Interviewer: What is the starting design, and how does it sit on its target, a lysozyme inhibitor LprI-like N-terminal domain-containing protein from Pseudomonas?

Target: MRHLALLLLGLCMAISAAESEDPCQQGSAMAANLCHGPAWQAAEDELQRSYDRLLSHFKEYEPELVVELRDAQRSWIRQREQSCSLYARSRVQGSPWTGFWAAQCMAEQARARAAWLKTMLEDEL

Starting binder: MTYSELLERFKEALDKFKASIVEMAESGAASDEEIDELFALFNKAQQIYLELYYINDDDEDEEE

Co-folded model of the target and the binder:
């Protein structure tokens, strides 16, 4: 009984964690944008911090790579907009939800890019 | 004015714009469609800011 009760309790906690719950209510595109906005901004802020740290390292130790990093980032940021527009329109068109899906995609790609820039800096150190 | 100062002012304007949109949405001062359109415009402005952010801004501190 105690082992079964512990397993059931652990399963309930695991189920809650495994649901990948969206903590934001998604009743309307406006409400979703209001709720997700801070997390999207945090993702962009982390991307900028990761870029700044790598750029500062290149300026000090590998100045020939500074232009290449800026060019790569500029190309990537435009590619992200195009890719996320395509993604959002593939999900829905003619709806305020198109904007939501584009913004969600932008934030997800910002997190991935930030992680990649951070890994590149760590390999340099 | 340095390039970094220009970007800081642009960011501050973006933050104020977003905060105003949020305030309008929470107060009911605009329709849901109008708020959605304002967020779309904010997202476009933020994209421009980010593209400028990734342009070289440290050359303003060095004499060429």
């Amino acid at each position: 009984m105690r082992h079964l009760a512990l397993l059931l309790l652990g399963l309930c906690m695991a189920i809650s964690a495994a649901e990948s719950e969206d903590p934001c209510q998604q009743g309307s595109a406006m409400a979703a944008n209001l709720c997700h906005g801070p997390a999207w901004q945090a993702a962009e802020d982390e991307l900028q911090r990761s870029y700044d740290r790598l750029l500062s390292h290149f300026k000090e130790y590998e100045p020939e790579l500074v232009v290449e990093l800026r060019d790569a980032q500029r190309s990537w940021i435009r590619q992200r907009e195009q890719s996320c527009s395509l993604y959002a329109r593939s999900r829905v068109q003619g709806s305020p939800w198109t904007g939501f899906w584009a913004a969600q995609c932008m934030a997800e790609q910002a997190r991935a890019r930030a992680a990649w820039l951070k890994t590149m800096l760590e390999d340099e150190l | 004015m340095t390039y970094s100062e220009l970007l800081e002012r642009f960011k501050e304007a973006l933050d104020k714009f977003k905060a105003s949109i949020v305030e309008m949405a929470e107060s009911g001062a605009a329709s849901d469609e109008e708020i959605d359109e304002l967020f779309a415009l904010f997202n476009k402005a933020q994209q421009i800011y980010l593209e400028l952010y990734y342009i070289n801004d440290d050359d303003e501190d060095e004499e060429e």

Designer: Every structure and binding effect here is computed, not measured. This minibinder has two helices. Its Val22, Ala25, Ile35 and Phe39 gather around the target's hydrophobic Met30 and Leu34. Farther along the second helix, its Gln47, Leu50 and Tyr54 surround target Ile77. Each variant is compared with the baseline, the best design so far.

Interviewer: Is V22F with D58W harmful or helpful to the complex?

Designer: Harmful, by prediction. Binder Val22 rests against target Leu34, while Asp58, in the binder's tail, grazes target Lys59. The variant cannot be placed reliably. Phenylalanine may crowd Leu34, but neither swap can be blamed alone.

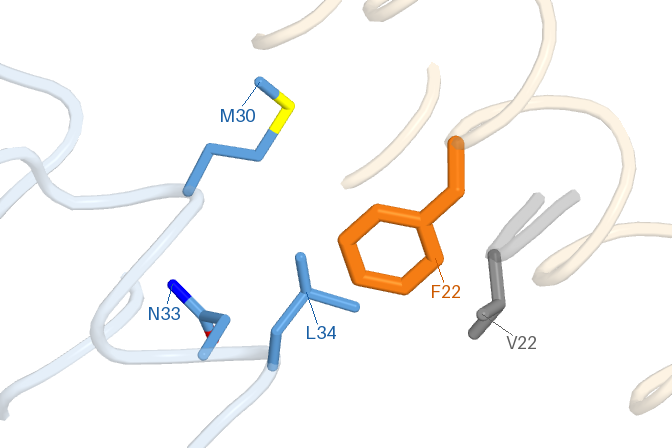
V22F near target Met30, Asn33 and Leu34, with the old side chain gray, the new one orange and target residues blue. Dashes in these pictures mark polar contacts in a single prediction; the discussion ignores those that don't recur across predictions.

Interviewer: How does N56T alter the interaction?

Designer: The modelled interaction is essentially unaltered. Asparagine and threonine, both small and polar, only brush target Arg70 from this loop position. The baseline stays.

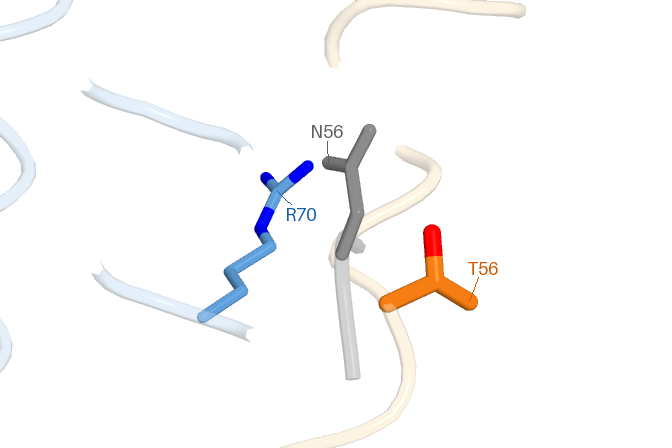
N56T beside target Arg70.

Interviewer: In what direction, if any, would Y53R move binding?

Designer: Predicted binding stays put. Binder Tyr53 lies against target Gln48 and Asp52, hydrogen-bonding to the latter. Arginine forms a salt bridge with Asp52 instead, while binder Gln46 loses its hydrogen bond to target Gln41. Gains and losses may cancel, and tyrosine remains.

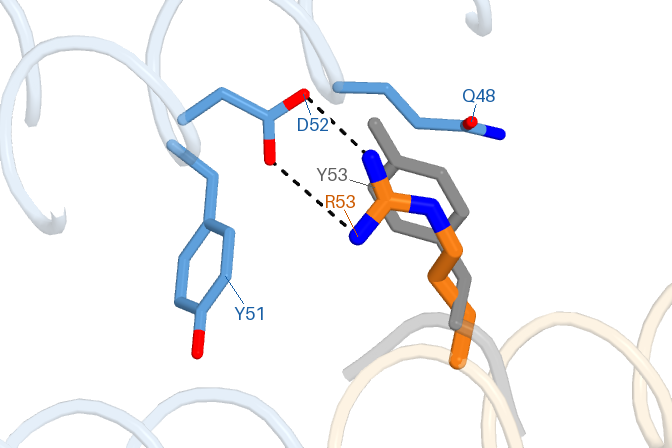
Y53R with target Gln48, Tyr51 and Asp52.

Interviewer: Is the E26Y variant predicted to be the better binder?

Designer: Yes, predicted better. Glu26, on the binder's first helix, has no lasting contact, whereas tyrosine reaches target Leu34. An aromatic ring probably suits that greasy side chain better than a carboxylate does. Binder Lys44 also gains a salt bridge with target Glu81. E26Y enters the baseline.

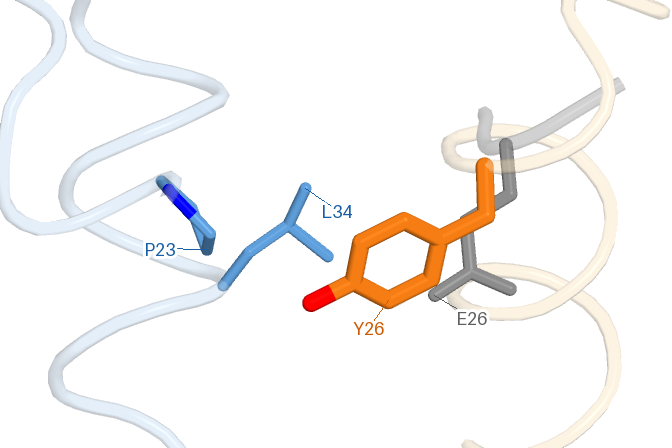
E26Y near target Pro23 and Leu34.

Interviewer: Does Y26L with Q47N give better affinity than the baseline has?

Designer: No, far poorer predicted affinity, with no dependable bound arrangement. The swaps remove the ring on target Leu34 and shorten binder Gln47, which hydrogen-bonds to the backbone of target Ile77 and leans on target Glu81. Asparagine may not reach that backbone, though the two effects cannot be separated.

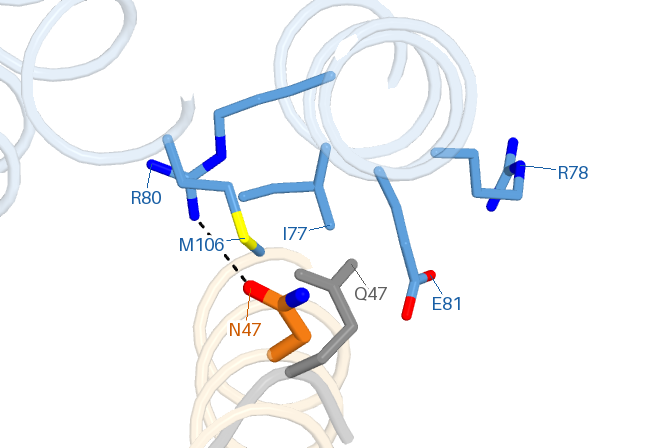
Q47N among target Ile77, Arg78, Arg80, Glu81 and Met106.

Interviewer: L50Y: keep or toss, binding-wise?

Designer: Either, since computed binding is about the same. Binder Leu50 touches target Gln48 and Ile77; tyrosine touches target Glu44, Ile77 and Met106. However, some contacts with target Met30 and Leu34 disappear, perhaps because the larger ring shifts the binder. Leucine stays.

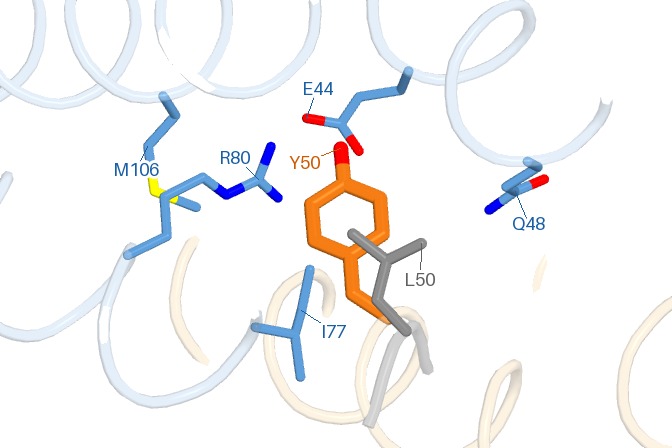
L50Y with target Glu44, Gln48, Ile77 and Met106.

Interviewer: Is Q47M harmful or helpful?

Designer: Harmful, in the model. Methionine meets target Met106 but lacks the amide that bonds to the backbone of target Ile77, and binder Leu50 slips off Ile77 too. This suggests that hydrophobic contact is a poor substitute for that hydrogen bond.

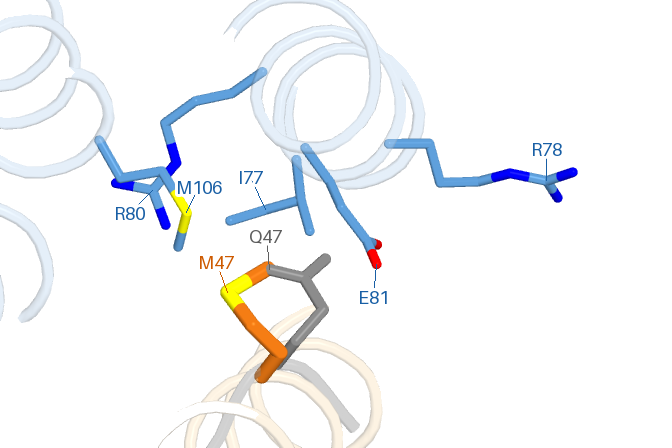
Q47M near target Ile77, Glu81 and Met106.

Interviewer: How do A25D and L50K together alter the interaction?

Designer: The predicted interaction is diminished. Binder position 25 moves from target Leu34 to Met30, bringing a charge to a hydrophobic patch, and binder Tyr26 loses Leu34. The lysine gives up leucine's contacts, lying against target Glu44 but near the positive target Arg80. Either new charge could be responsible.

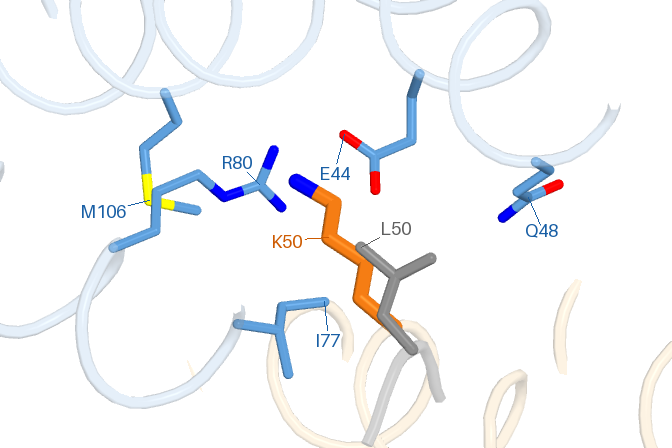
L50K among target Glu44, Gln48, Ile77 and Arg80.

Interviewer: Which way, if any, would I55M move binding?

Designer: Upward, as computed. At the end of the binder's second helix, both residues rest on target Arg74. Flexible methionine may fit along arginine's aliphatic stem better. Target Glu81 loses both its salt bridge to binder Lys44 and its repulsive approach to binder Glu51, so the contacts give no clear explanation. I55M is carried forward.

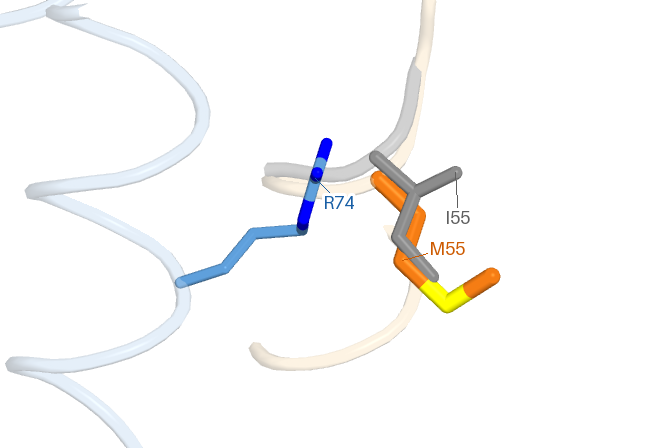
I55M beside target Arg74.

Interviewer: Is the variant with F39G and Y53K the better binder?

Designer: No, predicted far worse, and its placement is uncertain. Binder Phe39 covers target Asn33 and Leu34; glycine removes that ring and tends to loosen helices. Lysine replaces the tyrosine on target Gln48 and Asp52. Since arginine is tolerated there, F39G is the likelier cause, though it is not isolated.

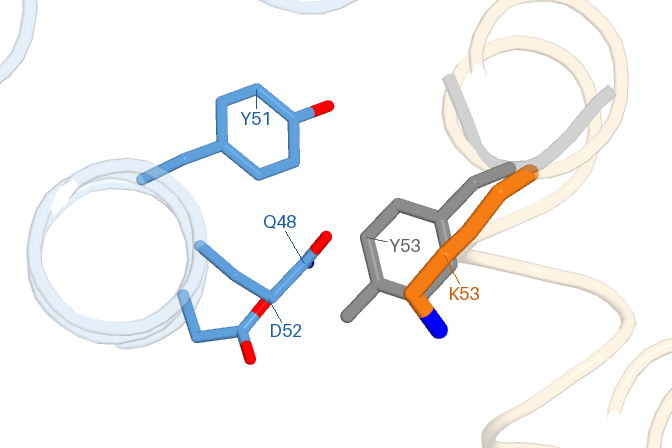
Y53K with target Gln48, Tyr51 and Asp52.

Interviewer: Does Y49S give better affinity than the baseline has?

Designer: No, about equal affinity is expected. Binder Tyr49 hydrogen-bonds to target Gln48, while the short serine finds no steady partner. Binder Gln47 picks up contacts with target Ile77, Arg80 and Met106, which may compensate. The swap is not kept.

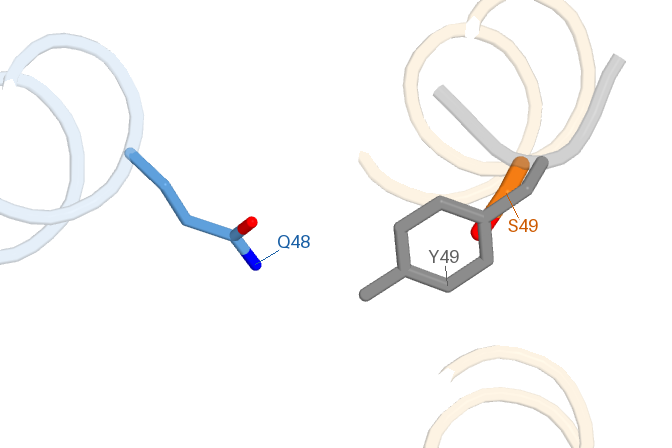
Y49S beside target Gln48.

Interviewer: I35L: keep or toss?

Designer: Toss; predicted binding worsens. Both isomers touch target Met30, but with leucine, binder Asp36 loses its hydrogen bond to the Met30 backbone, and binder Glu51 again nears target Glu81. The different branching may nudge the helix.

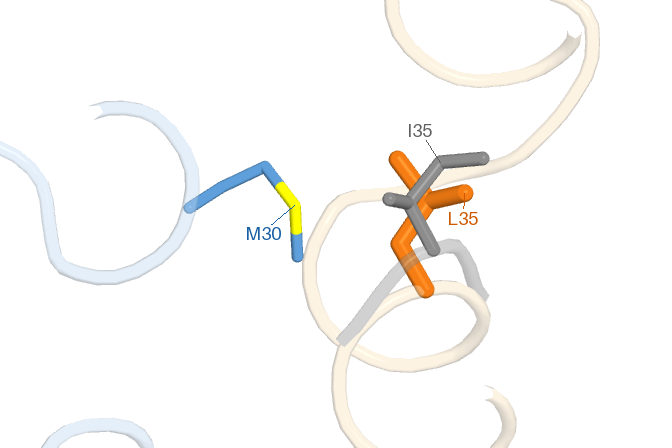
I35L beside target Met30.

Interviewer: Is Q47N with Y53R harmful or helpful?

Designer: Very harmful, by prediction, leaving no trustworthy pose. The swaps replace the side chains that hydrogen-bond to the target's Ile77 backbone and Asp52. Y53R alone is neutral in the starting design, so suspicion falls on the shorter reach of binder Asn47.

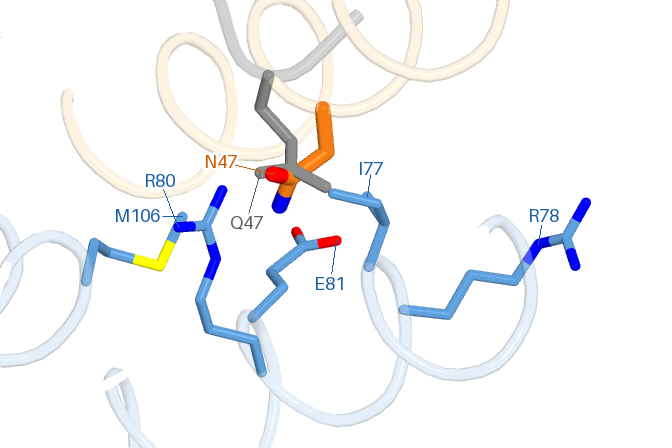
Q47N near target Ile77, Arg80 and Glu81.

Interviewer: How does A25L alter the interaction?

Designer: The modelled interaction is greatly diminished. Binder Ala25 tucks against target Leu34, whereas leucine meets target Ala29, Met30 and Pro96. Binder Phe39 comes away from target Asn33 and Leu34, and binder Asp36 loses its hydrogen bond. Extra bulk here apparently forces a different seating.

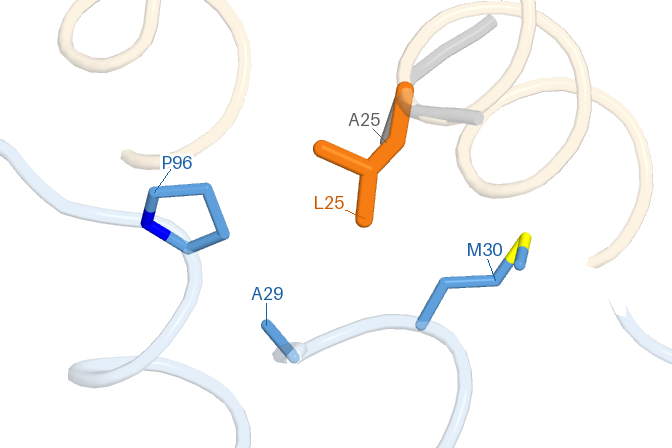
A25L near target Ala29, Met30 and Pro96, with the old binder laid onto the new pose.

Interviewer: In what direction, if any, would D36L move binding?

Designer: Upward, by prediction. Binder Asp36 bonds to the backbone of target Met30, but holds a charge against the nonpolar target Met30 and Pro96. Leucine gives up the bond and nestles against target Ala29 and Met30. Matching that hydrophobic surface seems worth more, and D36L joins the baseline.

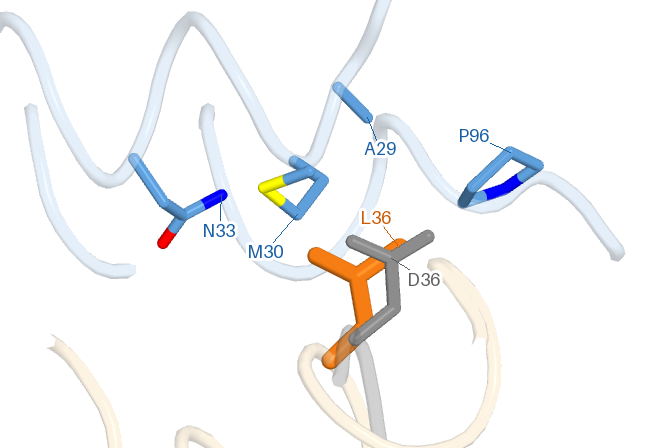
D36L among target Ala29, Met30, Asn33 and Pro96.

Interviewer: Is the variant with K18Y and Y49H the better binder?

Designer: Yes, predicted better. Lys18, on the binder's first helix, hydrogen-bonds to target Gln41; tyrosine instead lies across target Gly37 and Gln41, where glycine probably leaves room for a ring. Binder position 49 only skims target Gln48 before and after. Binder Lys11 gains a salt bridge with target Asp45, while some packing is lost, including binder Met55 on target Arg74. Neither swap earns sole credit, and both are kept.

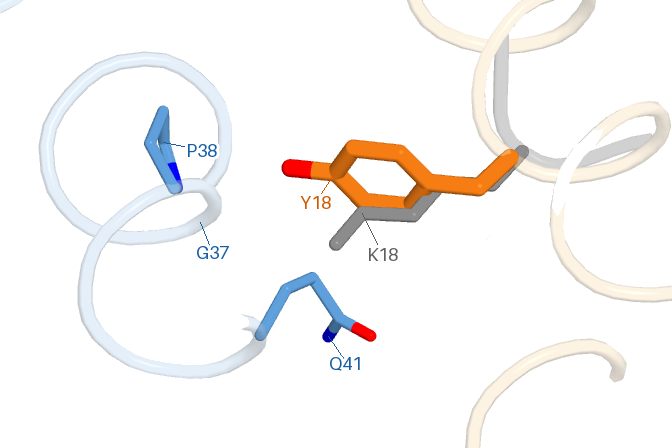
K18Y near target Gly37, Pro38 and Gln41.

Interviewer: Which design is best overall?

Designer: The one carrying K18Y, E26Y, D36L, Y49H and I55M. It is predicted to bind far better than the start, with a confidently modelled interface.

Final binder: MTYSELLERFKEALDKFYASIVEMAYSGAASDEEILELFALFNKAQQIHLELYYMNDDDEDEEE

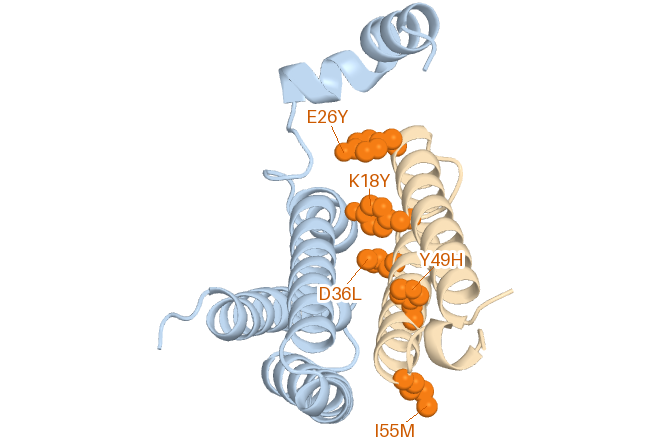
The whole final complex, target pale blue and binder pale orange, with side chains that differ from the start as orange spheres.

Interviewer: What does this target want from a binder?

Designer: The predictions favor hydrophobic cover over target Met30 and Leu34, from binder Val22, Tyr26, Ile35, Leu36 and Phe39, with a small alanine at 25. Around target Ile77, they favor binder Gln47 for its backbone hydrogen bond, flanked by Leu50 and Tyr54, with methionine at 55. Binder position 53 accepts tyrosine or arginine opposite target Asp52, and binder Tyr18, tried only alongside His49, covers target Gly37. Binder positions 49 and 56 appear tolerant.

They disfavor bulk at binder position 25, leucine at 35 and replacing Gln47. Judging only from paired swaps, they also argue against enlarging 22, stripping the ring from 39 and placing charges at 25 or 50.